# Editing a nanobody against regX3

The target was the sensory transduction protein regX3 from Candidatus Galacturonibacter soehngenii, possibly a single domain of it: MSVGPLSLDRERCRAYKSGQEISLTGREFLLLSYLMENADKIISKERLYEQVWSEYSSICDNTIMVHIRHIREKIEDTPSTPQQLITVKGLGYKLKKRTD

The starting nanobody was: QVQLQESGGGLVQAGGSLRLSCAASGSISGIIMTGWYRQAPGKEREFVAGIIGRFMTLYADSVKGRFTISRDNAKNTVYLQMNSLKPEDTAVYYCAVGLEFSVGFFGRREEEYDYWGQGTQVTVSS

In silico complex, binder last:
């Protein structure tokens, strides 16, 4: 599957940006996969937890933030000013189909 | 440690349906994937279906379109809905789980699974 410069091979758990392989952990791969399946939709951190983790834990609120930061470091040209994987304050995260 | 309990097996006529359940208990926080395998007498155990997280699903070609895997996190239970059953689906069905740091073939290789259930018999009569 592909969203902009990003592509996935789900059977082999491999991810690519503009044809170059990205090294992701299992949780990072699942998070990115879910966001790509739902491109342009705002996904709450609670929904991301529900889809990617097998446990319920409110004490892991910053777990999503850390994983999003790590994904940004791997997919964004400037991770501190993300263009594709954006935070929608108060609502969640969105992976944009287009960066314009 | 993780304990797995399969249920829902039984005897069914060809063309019928069964729903298998795999309930996980114990130290389940690290589980990232759950798979179903099956083994007919005298044959090697083979992959049937897998789910990684709650949304990423994989199926053996022989069951695509007939079987559906899903997960209920509130019950820590993975289901295998088996429709249009055939006599060749007769086997003992095993569930297995893999932990977050297991190596990179999601759901198709037995060595990626860390814990296994005892199995549930599915028999499809003609």
């Amino acid at each position: 599957m592909s969203v902009g410069p990003l592509s996935l091979d789900r059977e082999r758990c491999r991810a690519y940006k503009s044809g170059q392989e990205i090294s992701l952990t299992g949780r990072e791969f699942l998070l990115l996969s879910y966001l790509m399946e739902n491109a342009d939709k705002i996904i709450s951190k609670e929904r991301l937890y529900e889809q990617v983790w097998s446990e319920y834990s409110s004490i892991c609120d910053n777990t999503i933030m850390v994983h999003i930061r790590h994904i940004r470091e791997k997919i964004e040209d400037t991770p501190s000013t993300p263009q594709q994987l954006i935070t929608v304050k108060g609502l969640g995260y969105k992976l944009k189909k287009r960066t314009d | 440690q993780v304990q797995l309990q399969e249920s829902g097996g039984g005897l069914v006529q060809a063309g019928g349906s069964l729903r298998l359940s795999c309930a996980a208990s114990g130290s389940i926080s690290g589980i990232i994937m759950t798979g179903w395998y099956r083994q007919a007498p005298g044959k090697e155990r083979e992959f049937v279906a897998g789910i990684i997280g709650r949304f990423m699903t994989l199926y053996a070609d022989s069951v695509k379109g007939r079987f559906t895997i899903s997960r209920d996190n509130a019950k820590n239970t993975v289901y295998l809905q088996m429709n249009s059953l055939k006599p060749e689906d007769t086997a003992v069905y095993y569930c297995a789980v893999g932990l977050e740091f297991s190596v990179g073939f999601f759901g198709r290789r037995e060595e990626e699974y860390d814990y296994w259930g005892q199995g549930t018999q599915v028999t499809v009569s003609s």

The site centred on a helical stretch of the target bearing F29, L30, S33 and Y34. It was flanked by target Q51, V52 and S54, and by a charge-rich segment from D9 to R14. The binder approached it mainly through its three variable loops, CDR1, CDR2 and CDR3.

Numbering is sequential along each chain and follows no antibody scheme. All structures and binding outcomes came from computation rather than experiment. Each trial edited the baseline, the best design so far, and was compared with it.

## Trial 1

The binder edits I to H at position 28 and I to Y at position 32 weakened the modelled interaction. In CDR1, the I28 backbone had hydrogen-bonded to target S54, while I32 lay against target G26, R27 and L30. Tyrosine may have been too bulky there, but no reliable structure emerged to show it.

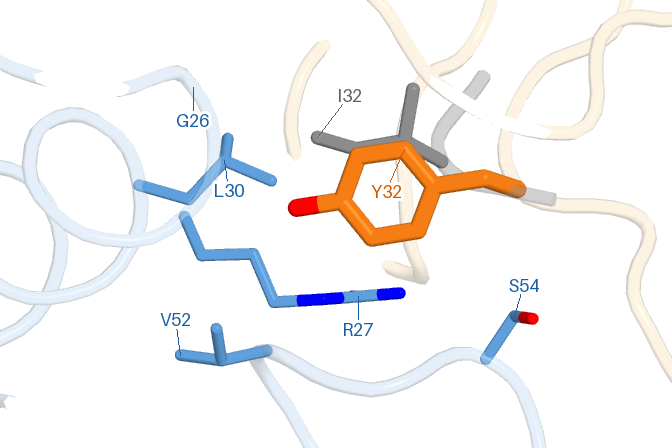
I to Y at position 32, with the old side chain gray, the new one orange and target residues, including R27 and L30, blue. The close-ups each come from a single predicted structure, whose polar contacts are dashed; the text follows the consensus of the predictions, so the two can differ.

## Trial 2

With I to G at position 31, the modelled interaction got weaker. This CDR1 residue had bonded to target S54 through its backbone. Glycine retains those atoms, so extra loop flexibility was a possible cause, although the variant's placement was uncertain.

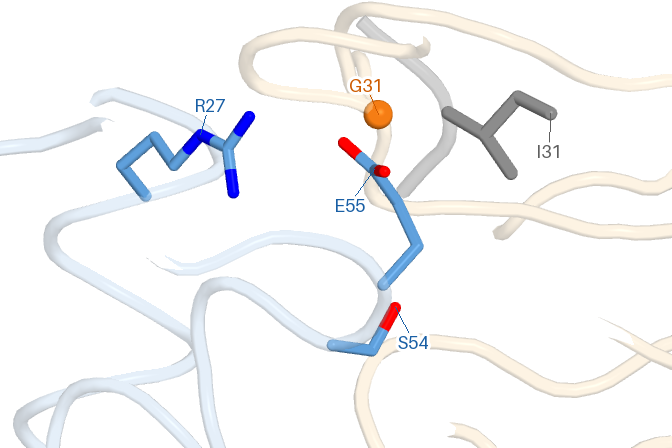
I to G at position 31, near target R27, S54 and E55.

## Trial 3

Combining G to N at position 53 with E to A at position 100 gave a weaker modelled interaction. Binder G53, in CDR2, had grazed target L30, Q51 and V52, while E100, in CDR3, had no lasting contact. Asparagine perhaps lacked room, but the complex could not be modelled reliably.

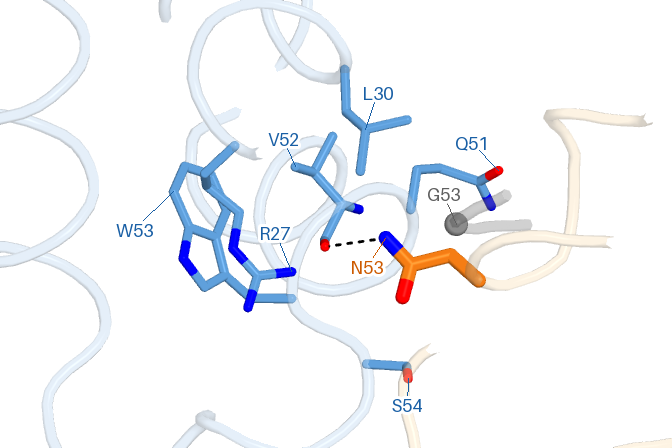
G to N at position 53, near target L30, Q51 and V52.

## Trial 4

The edits were S to H at position 29, I to D at position 32, E to G at position 100 and F to W at position 106. The modelled interaction weakened. Aspartate put a charge where binder I32 had met nonpolar target L30, and tryptophan enlarged a CDR3 ring that had touched target C13 and F29. No dependable structure resulted, and no single edit could be blamed.

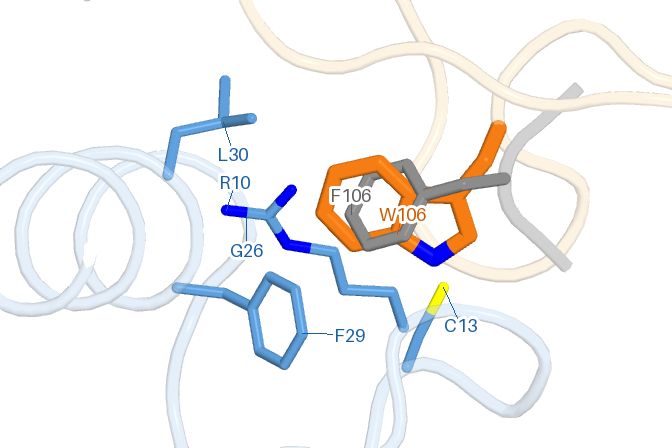
F to W at position 106, near target C13 and F29.

## Trial 5

Changing F to R at position 55 made the modelled interaction weaker. The CDR2 phenylalanine had rested against target L30, S33, Y34 and Q51. A flexible, charged chain probably covered this surface less well than a flat ring, though its placement was unresolved.

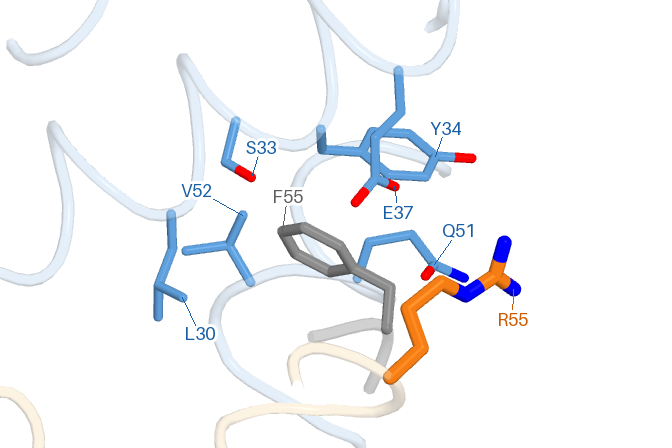
F to R at position 55, near target L30, S33 and Y34.

## Trial 6

After R to K at position 54 and F to Y at position 55, the modelled interaction was weaker. Binder R54 had formed a salt bridge with target E50 and a hydrogen bond to its backbone. Lysine keeps the charge but alters the bonding geometry, and tyrosine adds a hydroxyl that is costly to bury unpaired. Either might have mattered; the new contacts were uncertain.

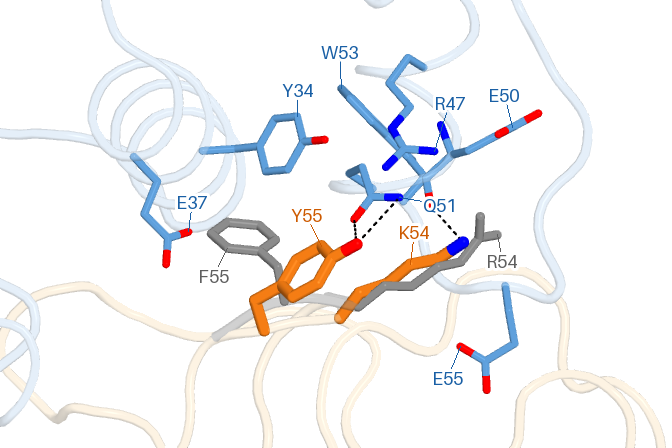
R to K at position 54 and F to Y at position 55, near target Y34, E50 and Q51.

## Trial 7

The pair R to G at position 54 and F to R at position 106 strengthened the modelled interaction, and this variant replaced the starting design as the baseline.

Binder G54 gave up the contacts with target E50, kept the bond between its backbone and that of target Q51, and gained a backbone bond to target S54, as binder I31 lost its own. Position 106 exchanged packing against target C13 and F29 for a positive charge near target R14. These contacts did not readily explain the gain, though glycine may have let CDR2 settle differently.

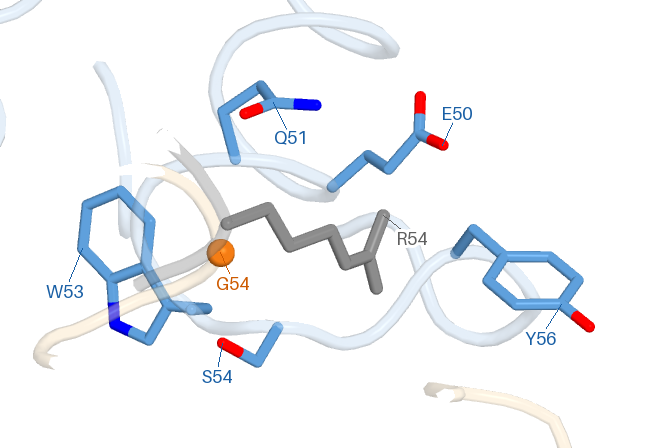
R to G at position 54, near target E50, Q51 and S54.

## Trial 8

A single edit, M to F at position 56, made the modelled interaction stronger and was kept. In CDR2, methionine had reached target F29 and L30; the ring also reached R10, C13 and S33. The backbone of binder T57 gained a hydrogen bond to target R10, while packing against target G26 and Y56 was lost elsewhere. A broad, rigid ring apparently filled this patch better than a narrow chain.

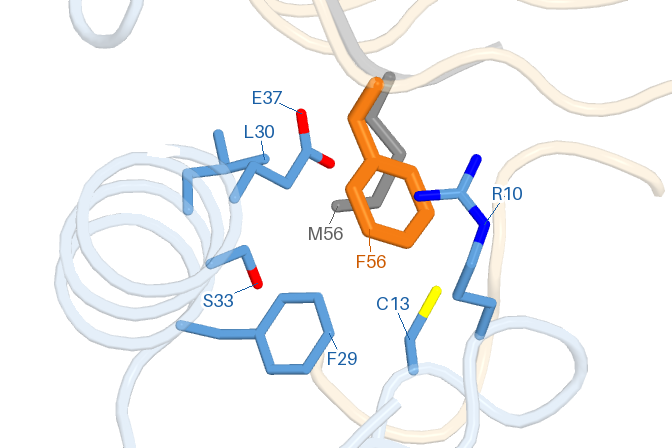
M to F at position 56, near target R10, C13, F29 and L30.

## Trial 9

With V to P at position 103 and F to G at position 105, the modelled interaction grew stronger, and both edits entered the baseline. In CDR3, V103 had touched target L24 and F29, whereas proline touched T25, G26 and F29. Binder F105 had only brushed target R12, and glycine made no steady contact. Framework N73 lost its bond to the backbone of target E50. Proline may have steadied the loop, but its effect was not isolated.

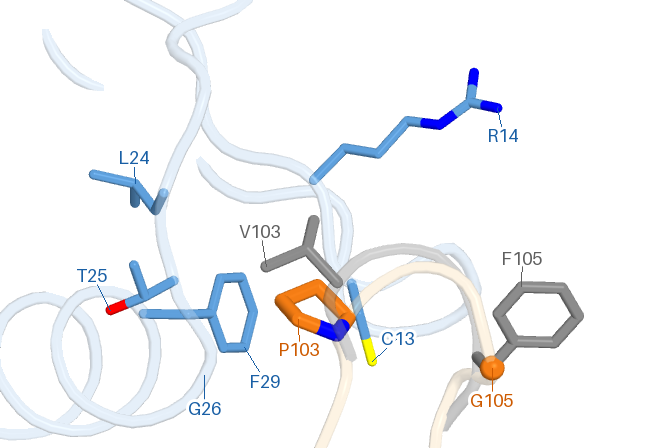
V to P at position 103 and F to G at position 105, near target T25, G26 and F29.

## Trial 10

The edits G to L at position 53 and R to F at position 106 left the modelled interaction much weaker. Leucine packed against target L30 and V52, but binder I32 lost target R27 and L30, and binder G54 lost its bond to target Q51. The larger side chain seemed to displace its neighbours. Binder R106, which by then lay against target R12 and C13, gave way to a ring that scarcely reached C13.

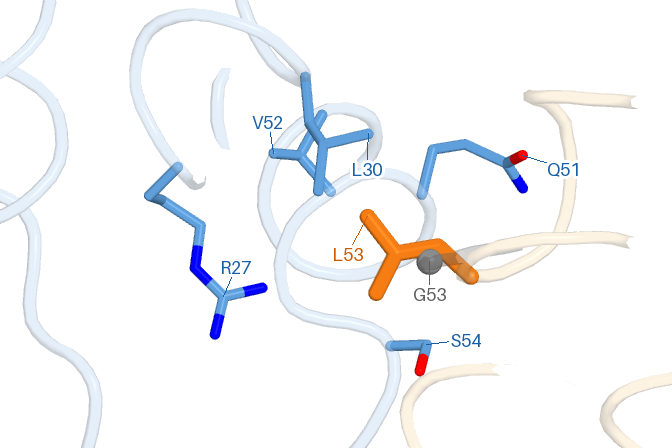
G to L at position 53, near target L30, Q51 and V52.

## Trial 11

This trial combined I to L at position 32, G to A at position 53, F to Y at position 56 and E to S at position 111. The modelled interaction got stronger, and all four were carried forward.

Binder Y56 preserved the ring's packing and added a hydrogen bond to the backbone of target R10. The methyl of binder A53 met target V52, as did binder F55. Binder L32 retained target R27 and L30, and position 111 still had no steady contact. In CDR3, P103 lost target F29, while R106 lost target C13 and sat near like charges. The added hydroxyl and methyl were plausible contributors, but neither was tested alone.

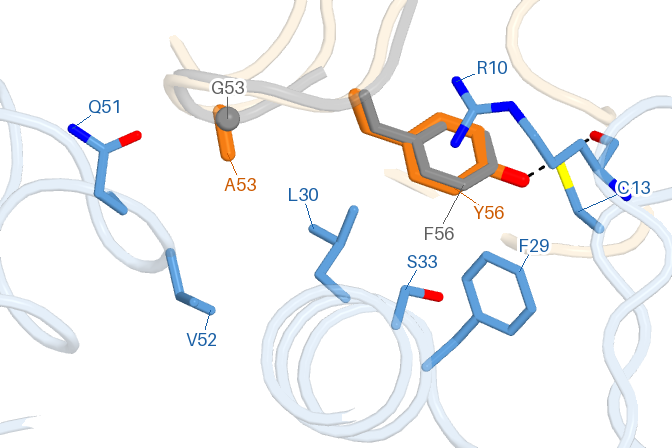
F to Y at position 56 and G to A at position 53, near target R10, F29 and V52.

## Trial 12

Changing I to L at position 28 and A to P at position 53 sharply weakened the modelled interaction. Binder I28 no longer had a steady contact, whereas A53 sat against target V52. Proline restricts the backbone and removes its amide hydrogen, which may have distorted CDR2, though no trustworthy structure was obtained.

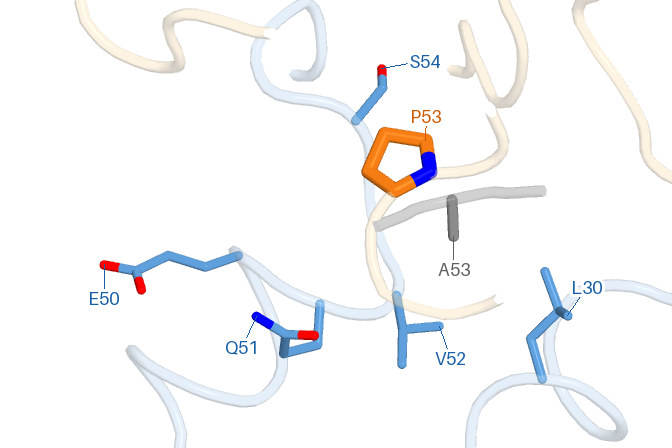
A to P at position 53, near target Q51 and V52.

## Trial 13

Together, S to T at position 29, L to V at position 32, Y to K at position 56 and Y to Q at position 59 made the modelled interaction far weaker. Binder positions 29 and 59 had made little or no contact. Valine shortened the chain facing target R27 and L30, and lysine replaced the ring covering target C13 and F29. Lost packing was a likely cause, but the binder could not be placed reliably.

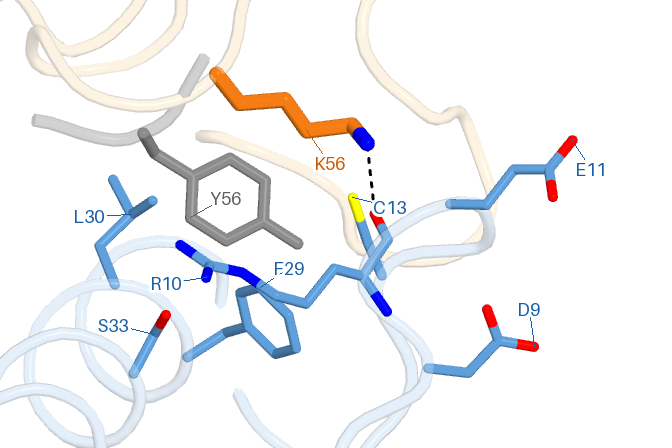
Y to K at position 56, near target R10, C13 and F29.

## Trial 14

After A to Y at position 53 alone, the modelled interaction was much weaker. The space beside target V52 had accepted a methyl group and presumably could not hold an aromatic ring. The new geometry remained uncertain.

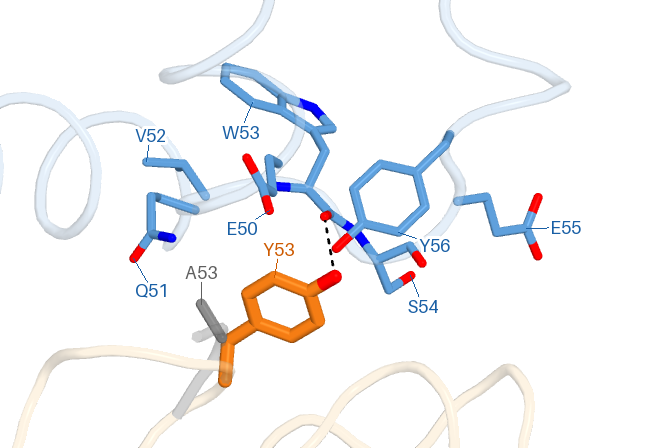
A to Y at position 53, near target Q51, V52 and W53.

## Trial 15

The edits I to T at position 28 and A to M at position 53 greatly weakened the modelled interaction. Position 28 had no steady contact either way. Methionine extended beyond target V52 to W53 and S54, but binder L32 lost target R27, binder F55 lost target E37, and the backbone bond from binder G54 to target Q51 disappeared. As with leucine, local packing appeared to come at the neighbours' expense.

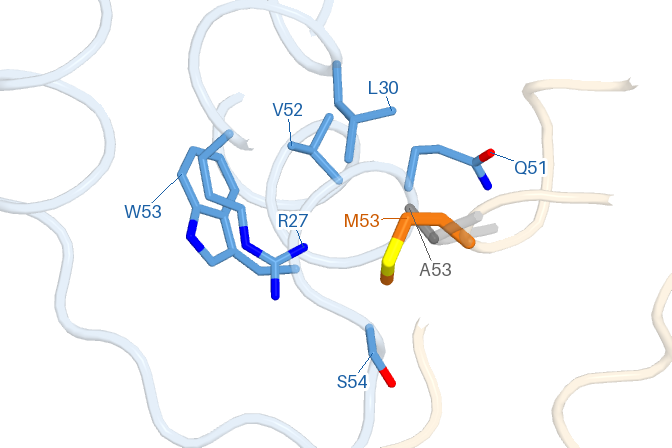
A to M at position 53, near target V52, W53 and S54.

## Trial 16

The edits were F to V at position 55, Y to V at position 56, F to E at position 101 and R to Y at position 106. A far weaker modelled interaction followed. Binder F55, Y56 and F101 had all touched target L30, with F101 also covering target C13, G26 and F29. Removing these rings probably dismantled the nonpolar core, outweighing any relief of repulsion from target R12 and R14 at binder position 106. No reliable structure confirmed this.

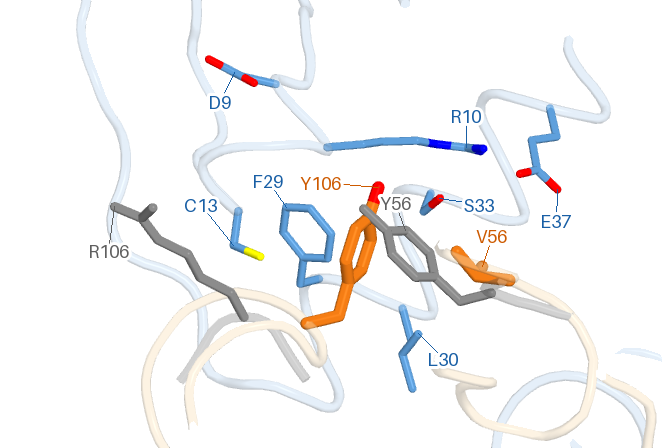
R to Y at position 106 and Y to V at position 56, near target R10, C13 and F29.

## Trial 17

With Y to L at position 56 and Y to F at position 59, the modelled interaction became much weaker. Leucine retained only target L30, and the hydrogen bonds from binder positions 56 and 57 to target R10 vanished. New CDR3 packing against target C13 and F29 did not compensate. Since binder Y59 had merely skimmed target E11, losing the ring at position 56 was the likelier cause.

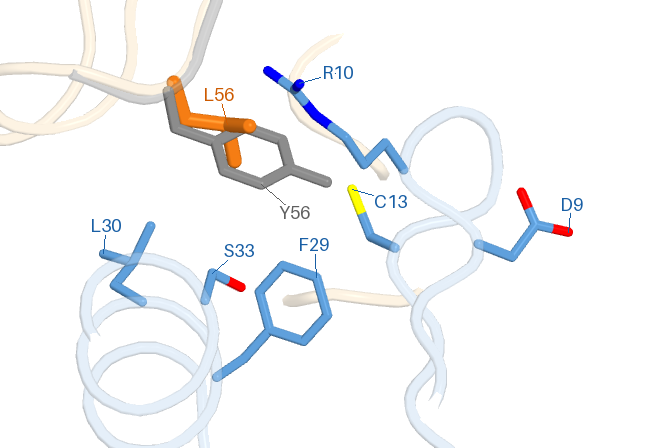
Y to L at position 56, near target R10, F29 and L30.

## Trial 18

Combining I to T at position 31, L to F at position 32, A to I at position 53 and Y to A at position 59 weakened the modelled interaction greatly. Binder positions 31 and 59 had touched the target only lightly. The other edits added bulk beside target R27, L30 and V52, suggesting crowding, although the structure was too uncertain to tell.

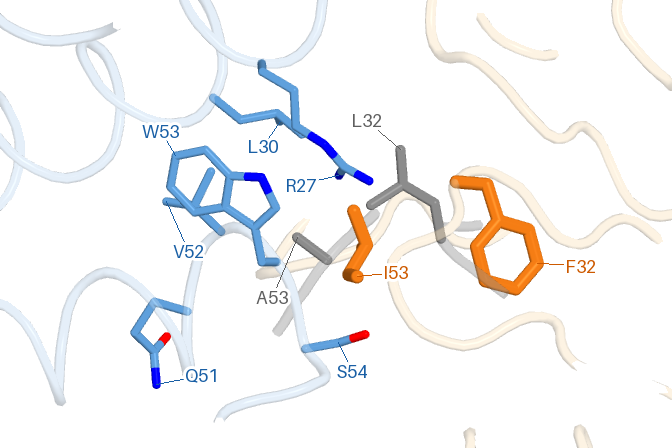
A to I at position 53 and L to F at position 32, near target R27, L30 and V52.

## The resulting design

The best design came from trial 11 and included the edits of trials 7, 8 and 9. Its modelled interaction was far stronger than the starting design's, and its interface was predicted with confidence.

Its sequence was: QVQLQESGGGLVQAGGSLRLSCAASGSISGILMTGWYRQAPGKEREFVAGIIAGFYTLYADSVKGRFTISRDNAKNTVYLQMNSLKPEDTAVYYCAVGLEFSPGGRGRRESEYDYWGQGTQVTVSS

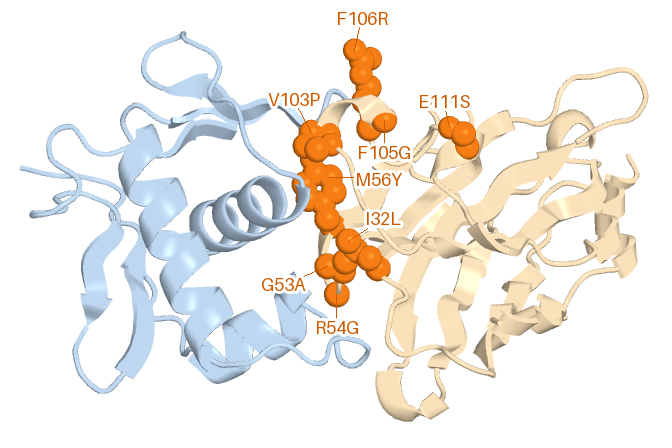
The final complex, with the target pale blue, the binder pale orange and side chains that differ from the start as orange spheres.

## What this target wants from a binder

The predictions favored aromatic rings around target F29 and L30, supplied by binder F55, Y56 and F101. The evidence was clearest at position 56, where phenylalanine beat methionine and tyrosine added a bond to target R10. Aliphatic binder residues L32 and I52 completed the cover of target L30, while binder P103 lay against target T25 and G26. Binder K64 and R108 formed salt bridges with target E11, though neither was tested.

Beside target Q51 and V52, the predictions favored small binder residues: alanine or glycine at position 53, and glycine at 54 with its backbone bond intact. They argued against larger side chains or proline at 53, and against trading the rings at 55 and 56 for charged or aliphatic side chains.